# Editing a nanobody against a Trm112 family protein

Target, a Trm112 family protein: MNSELLEIICCPETKQELLLAERDVVRKINRSIRDGAIKNRGGETVKERIDGGLIRKDGTVLYPIRKDIPILLIDESIKL

Starting nanobody, numbered sequentially along the chain: EVQLVESGGGLVQAGGSLRLSCVASGITINDGFNAWYRQPPGNERDWVATIHGTSLYYADSVKGRFTVSRDNAKNTLYLQMNSLEPEDTATYYCWDVYHLIWGQGTLVTVSS

Computed backbone of the complex, before any changes:
């Protein structure tokens, strides 16, 4: 993830600052994805693992990162 | 047992102050990602403040009045609330992002 991009991106819903998820959070989410236990906010079961995440500063929404690309779409985000 | 337990709520007059505590057990919150939320009667939970490592963030409605802090030695998160207004009346919850755990809440009532 490009550190310069982190300085300029924000939550598309609330404009809040986004913070890189810790590795342990990403691992927990990937276990839940593998088990078919996670739906995104669009209501779809998440089937593809994530390589990282961006967590809104309020701590309750994660935007996936896949192949070094942040997926900044409300419907693709995960409620924590 | 892993839990977060809030305390320090109560009844206070407008203009007063309270300090809320959130004690973590079964996990450590050192240099972590923690937040305070509040749920006014009949409403949804609203974000209040975040401490992420040493960085502090506040909702606009509480800036300058509320201060979030953490005492790593006591495994405790604090919310200092000054210049309280009746609109601050709510149940206040602490939230640990890294462990995905909510506390049970502590009620704050601010009378005019």
């Amino acid at each position: 993830m490009n550190s310069e991009l982190l300085e300029i991106i924000c939550c598309p819903e609330t404009k809040q600052e986004l913070l890189l998820a810790e590795r342990d959070v990403v691992r927990k989410i990937n276990r839940s994805i593998r088990d078919g236990a996670i739906k995104n906010r669009g209501g779809e079961t998440v089937k593809e693992r994530i390589d990282g995440g961006l967590i809104r500063k309020d701590g309750t929404v994660l935007y996936p990162i896949r192949k070094d690309i942040p997926i900044l779409l409300i419907d693709e985000s995960i409620k924590l | 047992e892993v839990q977060l337990v809030e305390s320090g709520g109560g009844l206070v007059q407008a203009g007063g102050s309270l300090r809320l505590s959130c004690v973590a057990s079964g996990i450590t919150i050192n240099d972590g990602f923690n937040a305070w939320y509040r749920q006014p009667p009949g409403n949804e939970r609203d974000w209040v403040a975040t401490i992420h490592g040493t960085s502090l963030y506040y909702a606009d409605s509480v800036k300058g009045r509320f201060t979030v802090s953490r005492d790593n030695a006591k495994n405790t998160l604090y919310l200092q609330m000054n210049s309280l207004e009746p609109e601050d009346t709510a149940t206040y919850y602490c939230w640990d992002v890294y462990h995905l755990i909510w506390g049970q809440g502590t009620l704050v009532t601010v009378s005019s």

All structures and binding effects described here are predictions, not measurements.

1. The first candidate changes binder His52 to Asn in CDR2 and Leu100 to Val in CDR3. His52 rests against target Leu19, and Leu100 against target Leu80. Predicted affinity falls sharply, so the starting nanobody remains the parent sequence. No reliable binding pose emerges. The shorter side chains may fail to reach the target leucines, but their effects cannot be separated.

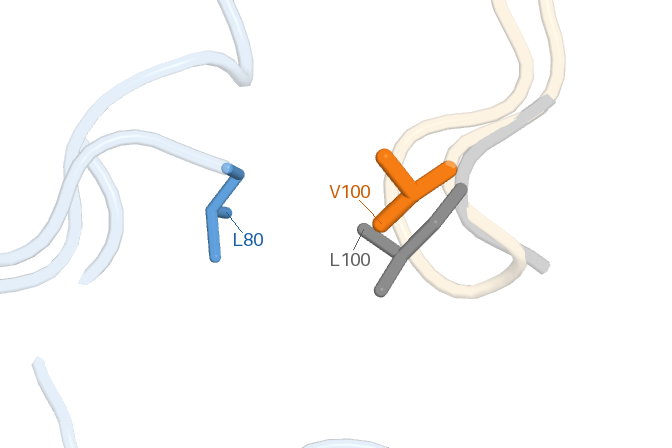
Leu100 to Val, overlaid on the parent's pose near target Leu80, with the old side chain gray, the new one orange and the target blue. Each close-up shows one of several predicted models, with close polar atoms joined by dashes; only those that persist from model to model count as bonds in the text.

2. Thr54 to Ser in CDR2 accompanies Tyr98 to Ser in CDR3. Thr54 has no stable target contact, while Tyr98 lies against target Glu22 and Val25, hydrogen-bonding to that glutamate and, through its backbone, to target Lys28. The candidate outperforms the parent in silico and replaces it. Ser98 keeps the glutamate bond, binder His99 takes over the lysine bond, and binder Tyr57 reaches target Leu19. A smaller residue at 98 may let the loop settle better, although Ser54, still without a partner, could contribute indirectly.

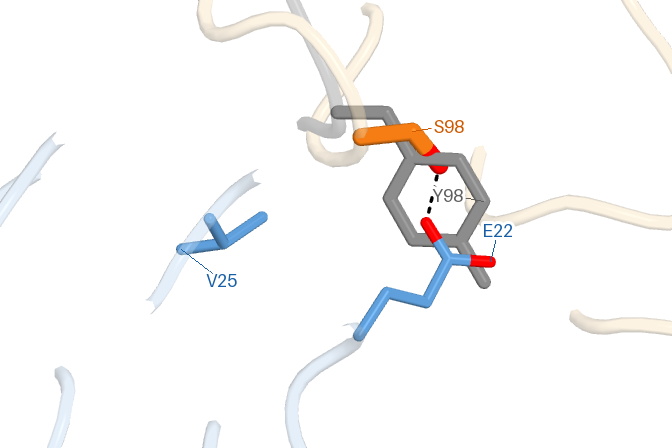
Tyr98 to Ser beside target Glu22 and Val25.

3. In CDR1, Asp31 to Leu is paired with Gly32 to Ser. Asp31 makes no lasting contact, and Gly32 only grazes target Glu22. The modelled interface improves, and both edits are carried forward. Ser32 hydrogen-bonds to target Glu22, while Leu31 remains unengaged. Binder His52 gains a bond to the backbone of target Leu20 and binder Leu100 meets target Val25, though binder Phe33 and His99 give up some contact. The added hydroxyl plausibly helps, but it is not tested alone.

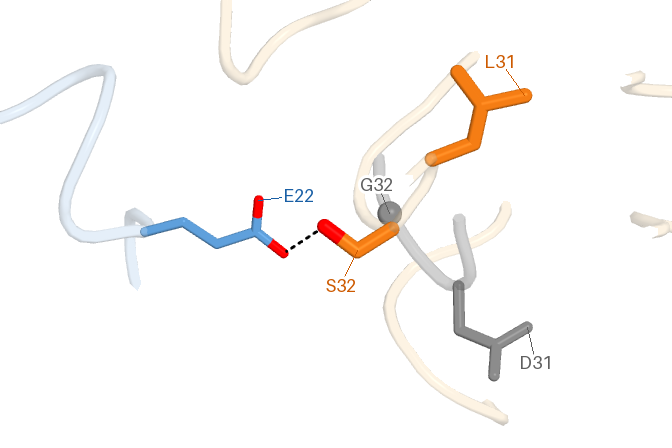
Gly32 to Ser and Asp31 to Leu, with target Glu22.

4. Gly53 to Arg alters a CDR2 position with no consistent target contact. Predicted affinity rises, and this candidate becomes the parent sequence. Arg53 forms a salt bridge with target Glu22, which now also nestles against binder Ser32 and releases binder Ser98. The likely benefit is a long, positive side chain reaching a negative carboxylate.

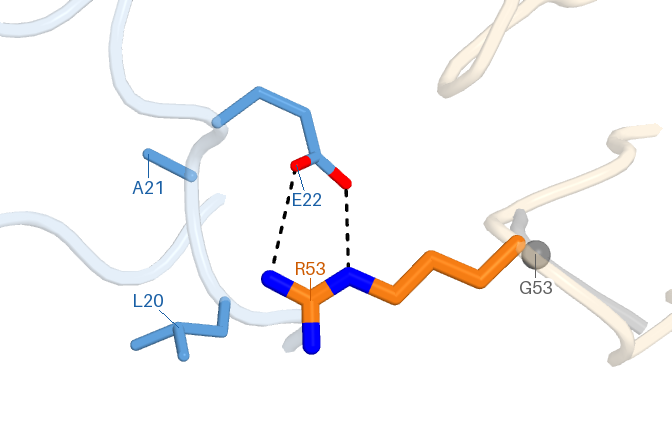
Gly53 to Arg near target Leu20, Ala21 and Glu22.

5. This candidate combines Ser32 to Asp with Thr50 to Ser. Ser32 hydrogen-bonds to target Glu22, and Thr50, in CDR2, to the backbone of target Lys57. The predicted loss is large, and neither edit is kept. Ser50 preserves its bond, but Asp32 puts a negative charge beside target Glu22, and the salt bridge from binder Arg53 disappears. Repulsion is a plausible cause, though the missing threonine methyl may also matter.

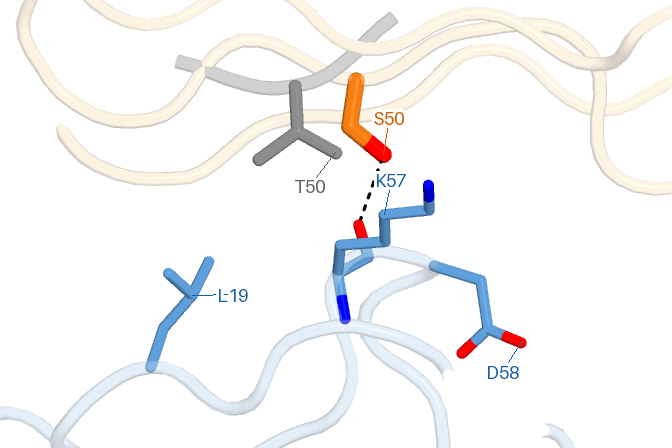
Thr50 to Ser with target Leu19, Lys57 and Asp58.

6. His52 to Arg replaces a ring that touches target Leu19 and hydrogen-bonds to the backbone of target Leu20. The candidate scores far below the parent and is dropped. Arg52 retains both interactions, so its own contacts do not explain the result. In CDR3, Ser98 loses its backbone bond with target Val25 and His99 its bond to target Asp24, which suggests a shift in how the binder sits.

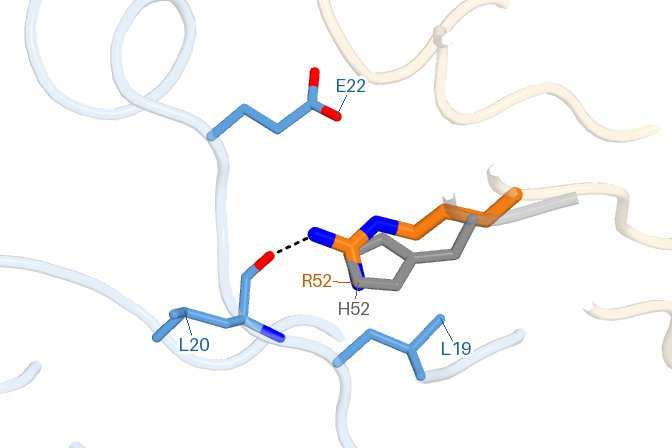
His52 to Arg beside target Leu19, Leu20 and Glu22.

7. Arg53 to Asp comes with Leu100 to Ile. Arg53 pairs with target Glu22, while Leu100 lies against target Val25, Lys28 and Leu80. The modelled interface deteriorates markedly, and the parent stands. Asp53 finds no stable partner, and Ile100 loses target Val25. Reversing the charge near a glutamate is probably costly, and the different branching of isoleucine may add to the cost.

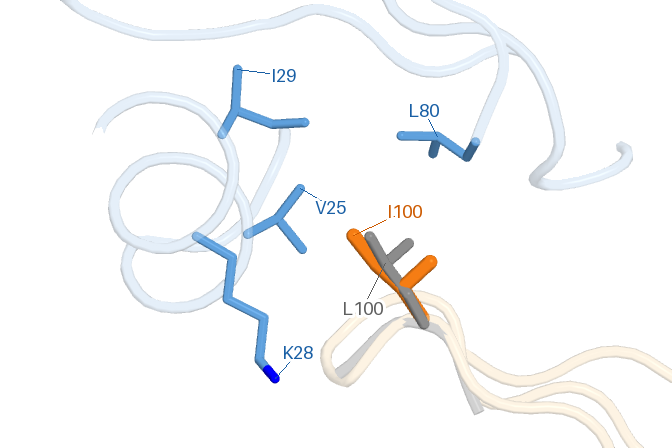
Leu100 to Ile among target Val25, Lys28, Ile29 and Leu80.

8. The edits are Phe33 to His in CDR1 and Ser98 to His. Phe33 covers target Leu19 and Ile55, and Ser98 shares a backbone hydrogen bond with target Val25. The candidate greatly underperforms in silico and is set aside. His33 keeps only target Ile55, while the His98 backbone bonds to target Lys28 instead. A more polar ring at 33 likely suits these hydrophobic strand residues less well, although either edit could be responsible.

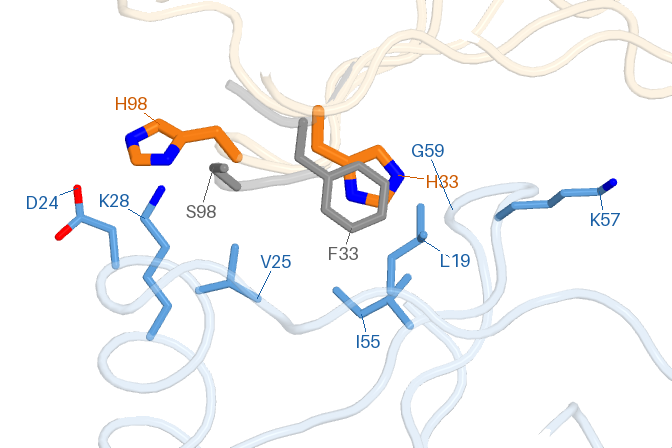
Phe33 to His and Ser98 to His, with target Leu19, Val25, Lys28, Ile55 and their neighbours.

9. Ala35 to Lys in CDR1 joins Arg53 to Lys. Ala35 has no persistent target contact, whereas Arg53 makes the salt bridge to target Glu22. Predicted affinity falls steeply, leaving the parent unchanged. The complex cannot be modelled with confidence. Lys53 conserves the charge, so crowding by Lys35 is a possible explanation, but a specific need for arginine cannot be excluded.

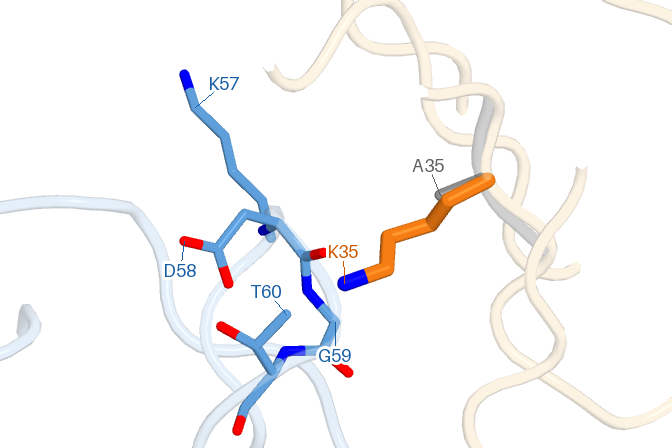
Ala35 to Lys, overlaid on the parent's pose near target Lys57, Asp58, Gly59 and Thr60.

10. Within CDR3, Trp95 to Lys accompanies Val97 to Trp. Trp95 rests on target Gly59 and hydrogen-bonds to its backbone, and Val97 touches target Ile55 and Gly59. A large predicted loss rules out the pair. Lys95 merely brushes target Leu80, while Trp97 trades target Ile55 for that leucine. The relocated ring apparently cannot replace the original fit over the glycine.

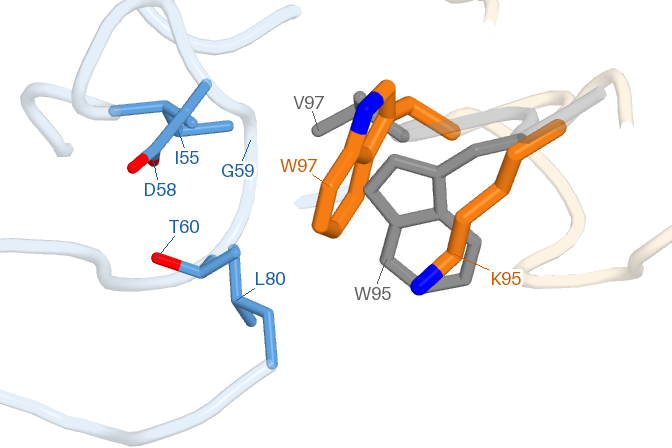
Trp95 to Lys and Val97 to Trp near target Ile55, Asp58, Gly59, Thr60 and Leu80.

11. Val97 to Ile is combined with Leu100 to Phe. Val97 contacts target Ile55 and Gly59, and Leu100 contacts target Val25, Lys28 and Leu80. The candidate scores far below the parent, which is retained. Ile97 loses target Ile55, Phe100 exchanges target Lys28 for target Ile29, and binder Trp95 and Ser98 lose their bonds to the target backbone. The extra bulk may displace CDR3.

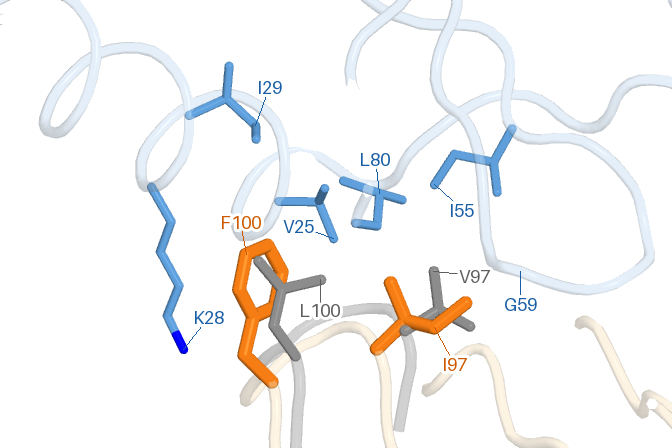
Val97 to Ile and Leu100 to Phe, with target Val25, Lys28, Ile29, Ile55, Gly59 and Leu80.

12. In CDR2, Thr50 to Asn is paired with Arg53 to Tyr. Thr50 bonds to the backbone of target Lys57, and Arg53 to target Glu22. Predicted affinity falls greatly, and both edits are discarded. With no trustworthy pose, any explanation is tentative: tyrosine lacks the charge for a salt bridge, and asparagine holds its polar group farther out than threonine does.

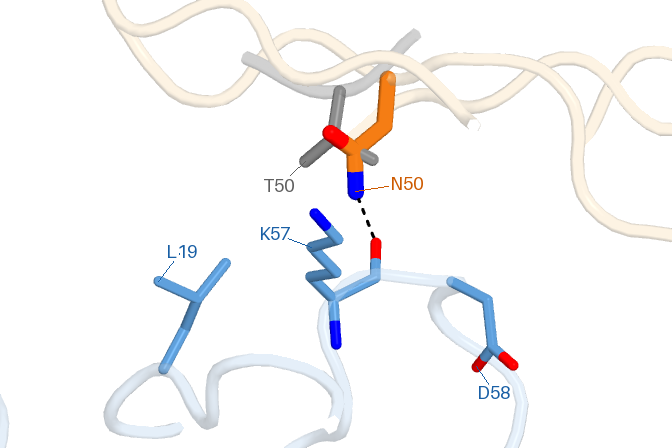
Thr50 to Asn near target Leu19, Lys57 and Asp58.

13. This candidate carries Ser32 to Trp and Val97 to Ile. Ser32 hydrogen-bonds to target Glu22, while Val97 sits against target Ile55 and Gly59. The modelled interface deteriorates severely, so the parent stays. Trp32 touches the glutamate without bonding to it. Ile97 keeps its contacts, but binder Trp95 loses its bond to target Gly59. That also happens in candidate 11, hinting that isoleucine crowds this region, though neither candidate isolates it.

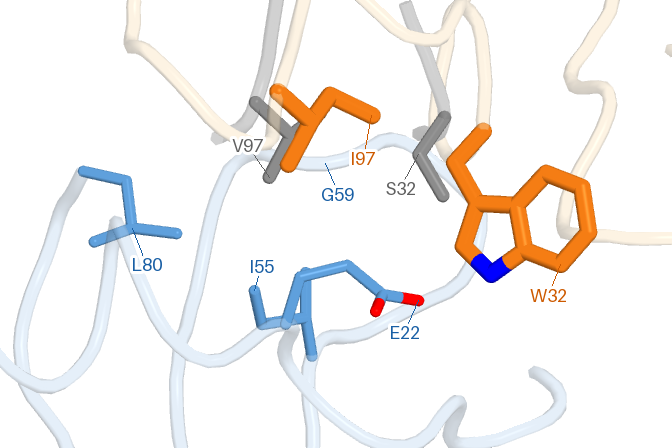
Ser32 to Trp and Val97 to Ile, with target Glu22, Ile55, Gly59 and Leu80.

14. Tyr57 to Phe removes the hydroxyl from a CDR2 ring lying against target Glu17, Leu19 and Lys57. Predicted affinity is essentially unchanged, and the parent is kept. Phe57 touches the same residues, suggesting that the ring does the work. Binder Ser32 loses its hydrogen bond to target Glu22, so that bond may be dispensable here.

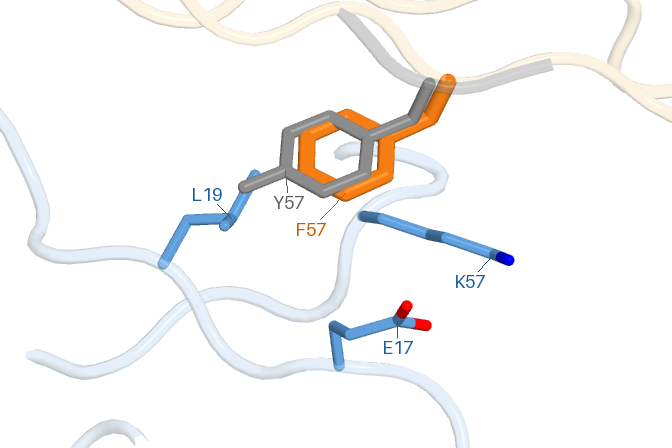
Tyr57 to Phe beside target Glu17, Leu19 and Lys57.

15. Phe33 to Glu comes with Arg53 to Asn. Phe33 covers target Leu19 and Ile55, and Arg53 pairs with target Glu22. The candidate underperforms in silico by a wide margin and is not adopted. Its pose is uncertain, but placing a charge by a hydrophobic patch and removing the glutamate's positive partner could each be costly.

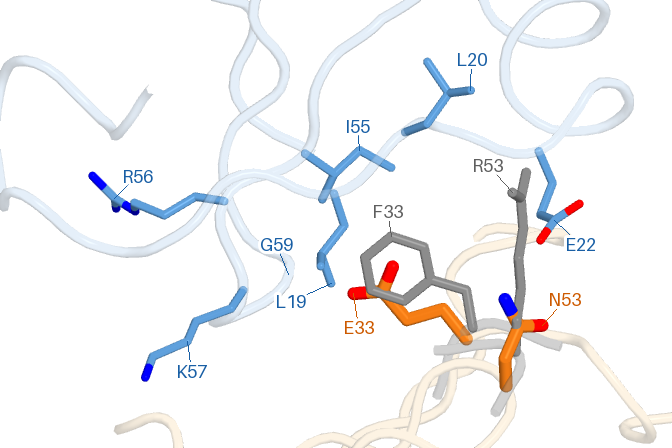
Phe33 to Glu and Arg53 to Asn, with target Leu19, Glu22, Ile55 and nearby residues.

16. Phe33 to Thr changes only the binder residue over target Leu19 and Ile55. The predicted loss is large, and phenylalanine stays. Thr33 just skims target Leu19 and Glu22, while binder Ser32 and His52 lose their hydrogen bonds. The large nonpolar ring probably both fills this patch and steadies its neighbours, consistent with the histidine and glutamate candidates.

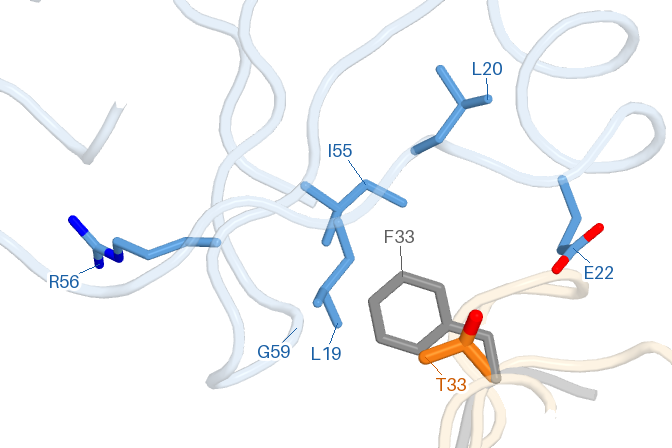
Phe33 to Thr among target Leu19, Leu20, Glu22, Ile55, Arg56 and Gly59.

17. Tyr57 to Ile accompanies Val97 to Arg. Tyr57 touches target Glu17, Leu19 and Lys57, and Val97 touches target Ile55 and Gly59. The candidate scores far below the parent and is dropped. No dependable pose is found. A long charged residue in a small nonpolar site may be at fault, as may the loss of the ring.

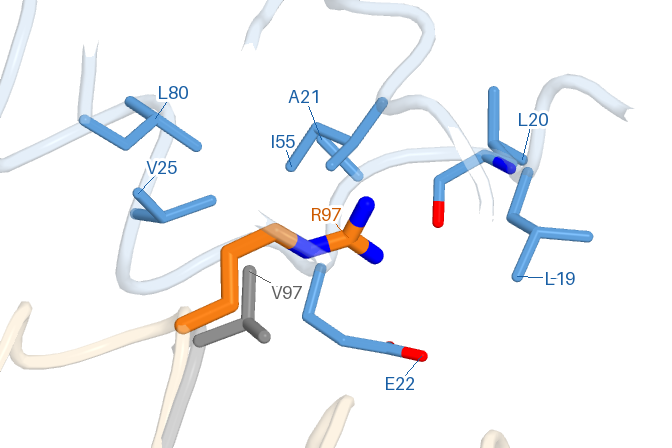
Val97 to Arg, overlaid on the parent's pose near target Leu19, Glu22, Val25, Ile55 and Leu80.

The best design is candidate 4, whose predicted binding is far better than that of the starting nanobody. It carries Asp31 to Leu, Gly32 to Ser, Gly53 to Arg, Thr54 to Ser and Tyr98 to Ser, and its interface is modelled with confidence.

Final sequence: EVQLVESGGGLVQAGGSLRLSCVASGITINLSFNAWYRQPPGNERDWVATIHRSSLYYADSVKGRFTVSRDNAKNTLYLQMNSLEPEDTATYYCWDVSHLIWGQGTLVTVSS

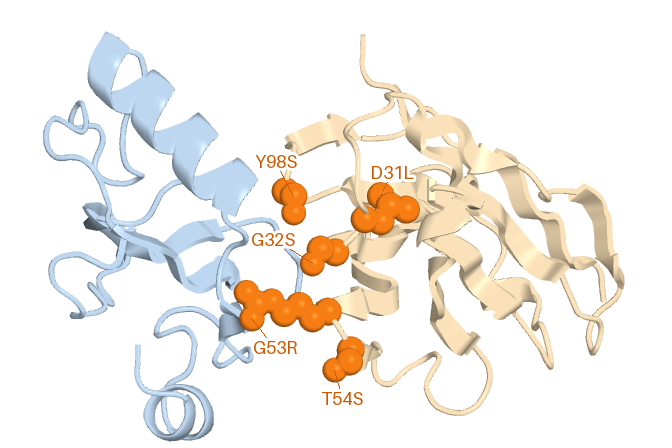
The final complex, with the target pale blue, the binder pale orange and side chains that differ from the start as orange spheres.

Against this target, the predictions favor a binder that meets target Glu22 with arginine at 53, supported by small polar residues at 32 and 98. They favor covering target Leu19 and Ile55 with binder Phe33, alongside histidine at 52 and either tyrosine or phenylalanine at 57. In CDR3, Trp95, Val97 and Leu100 supply a close hydrophobic fit across target Gly59, Ile55, Val25 and Leu80. The preferred model also keeps hydrogen bonds from binder Tyr37, Thr50 and Trp95 to the target backbone at Lys57 through Gly59, with binder Trp47 resting on that loop and binder His99 bonding to target Asp24.

The predictions disfavor a small polar residue at binder position 33 and arginine at 52. With less certainty, because the evidence comes from paired edits, they also argue against acidic residues near target Glu22, lysine at binder positions 35 or 95, and added bulk at 32, 97 or 100.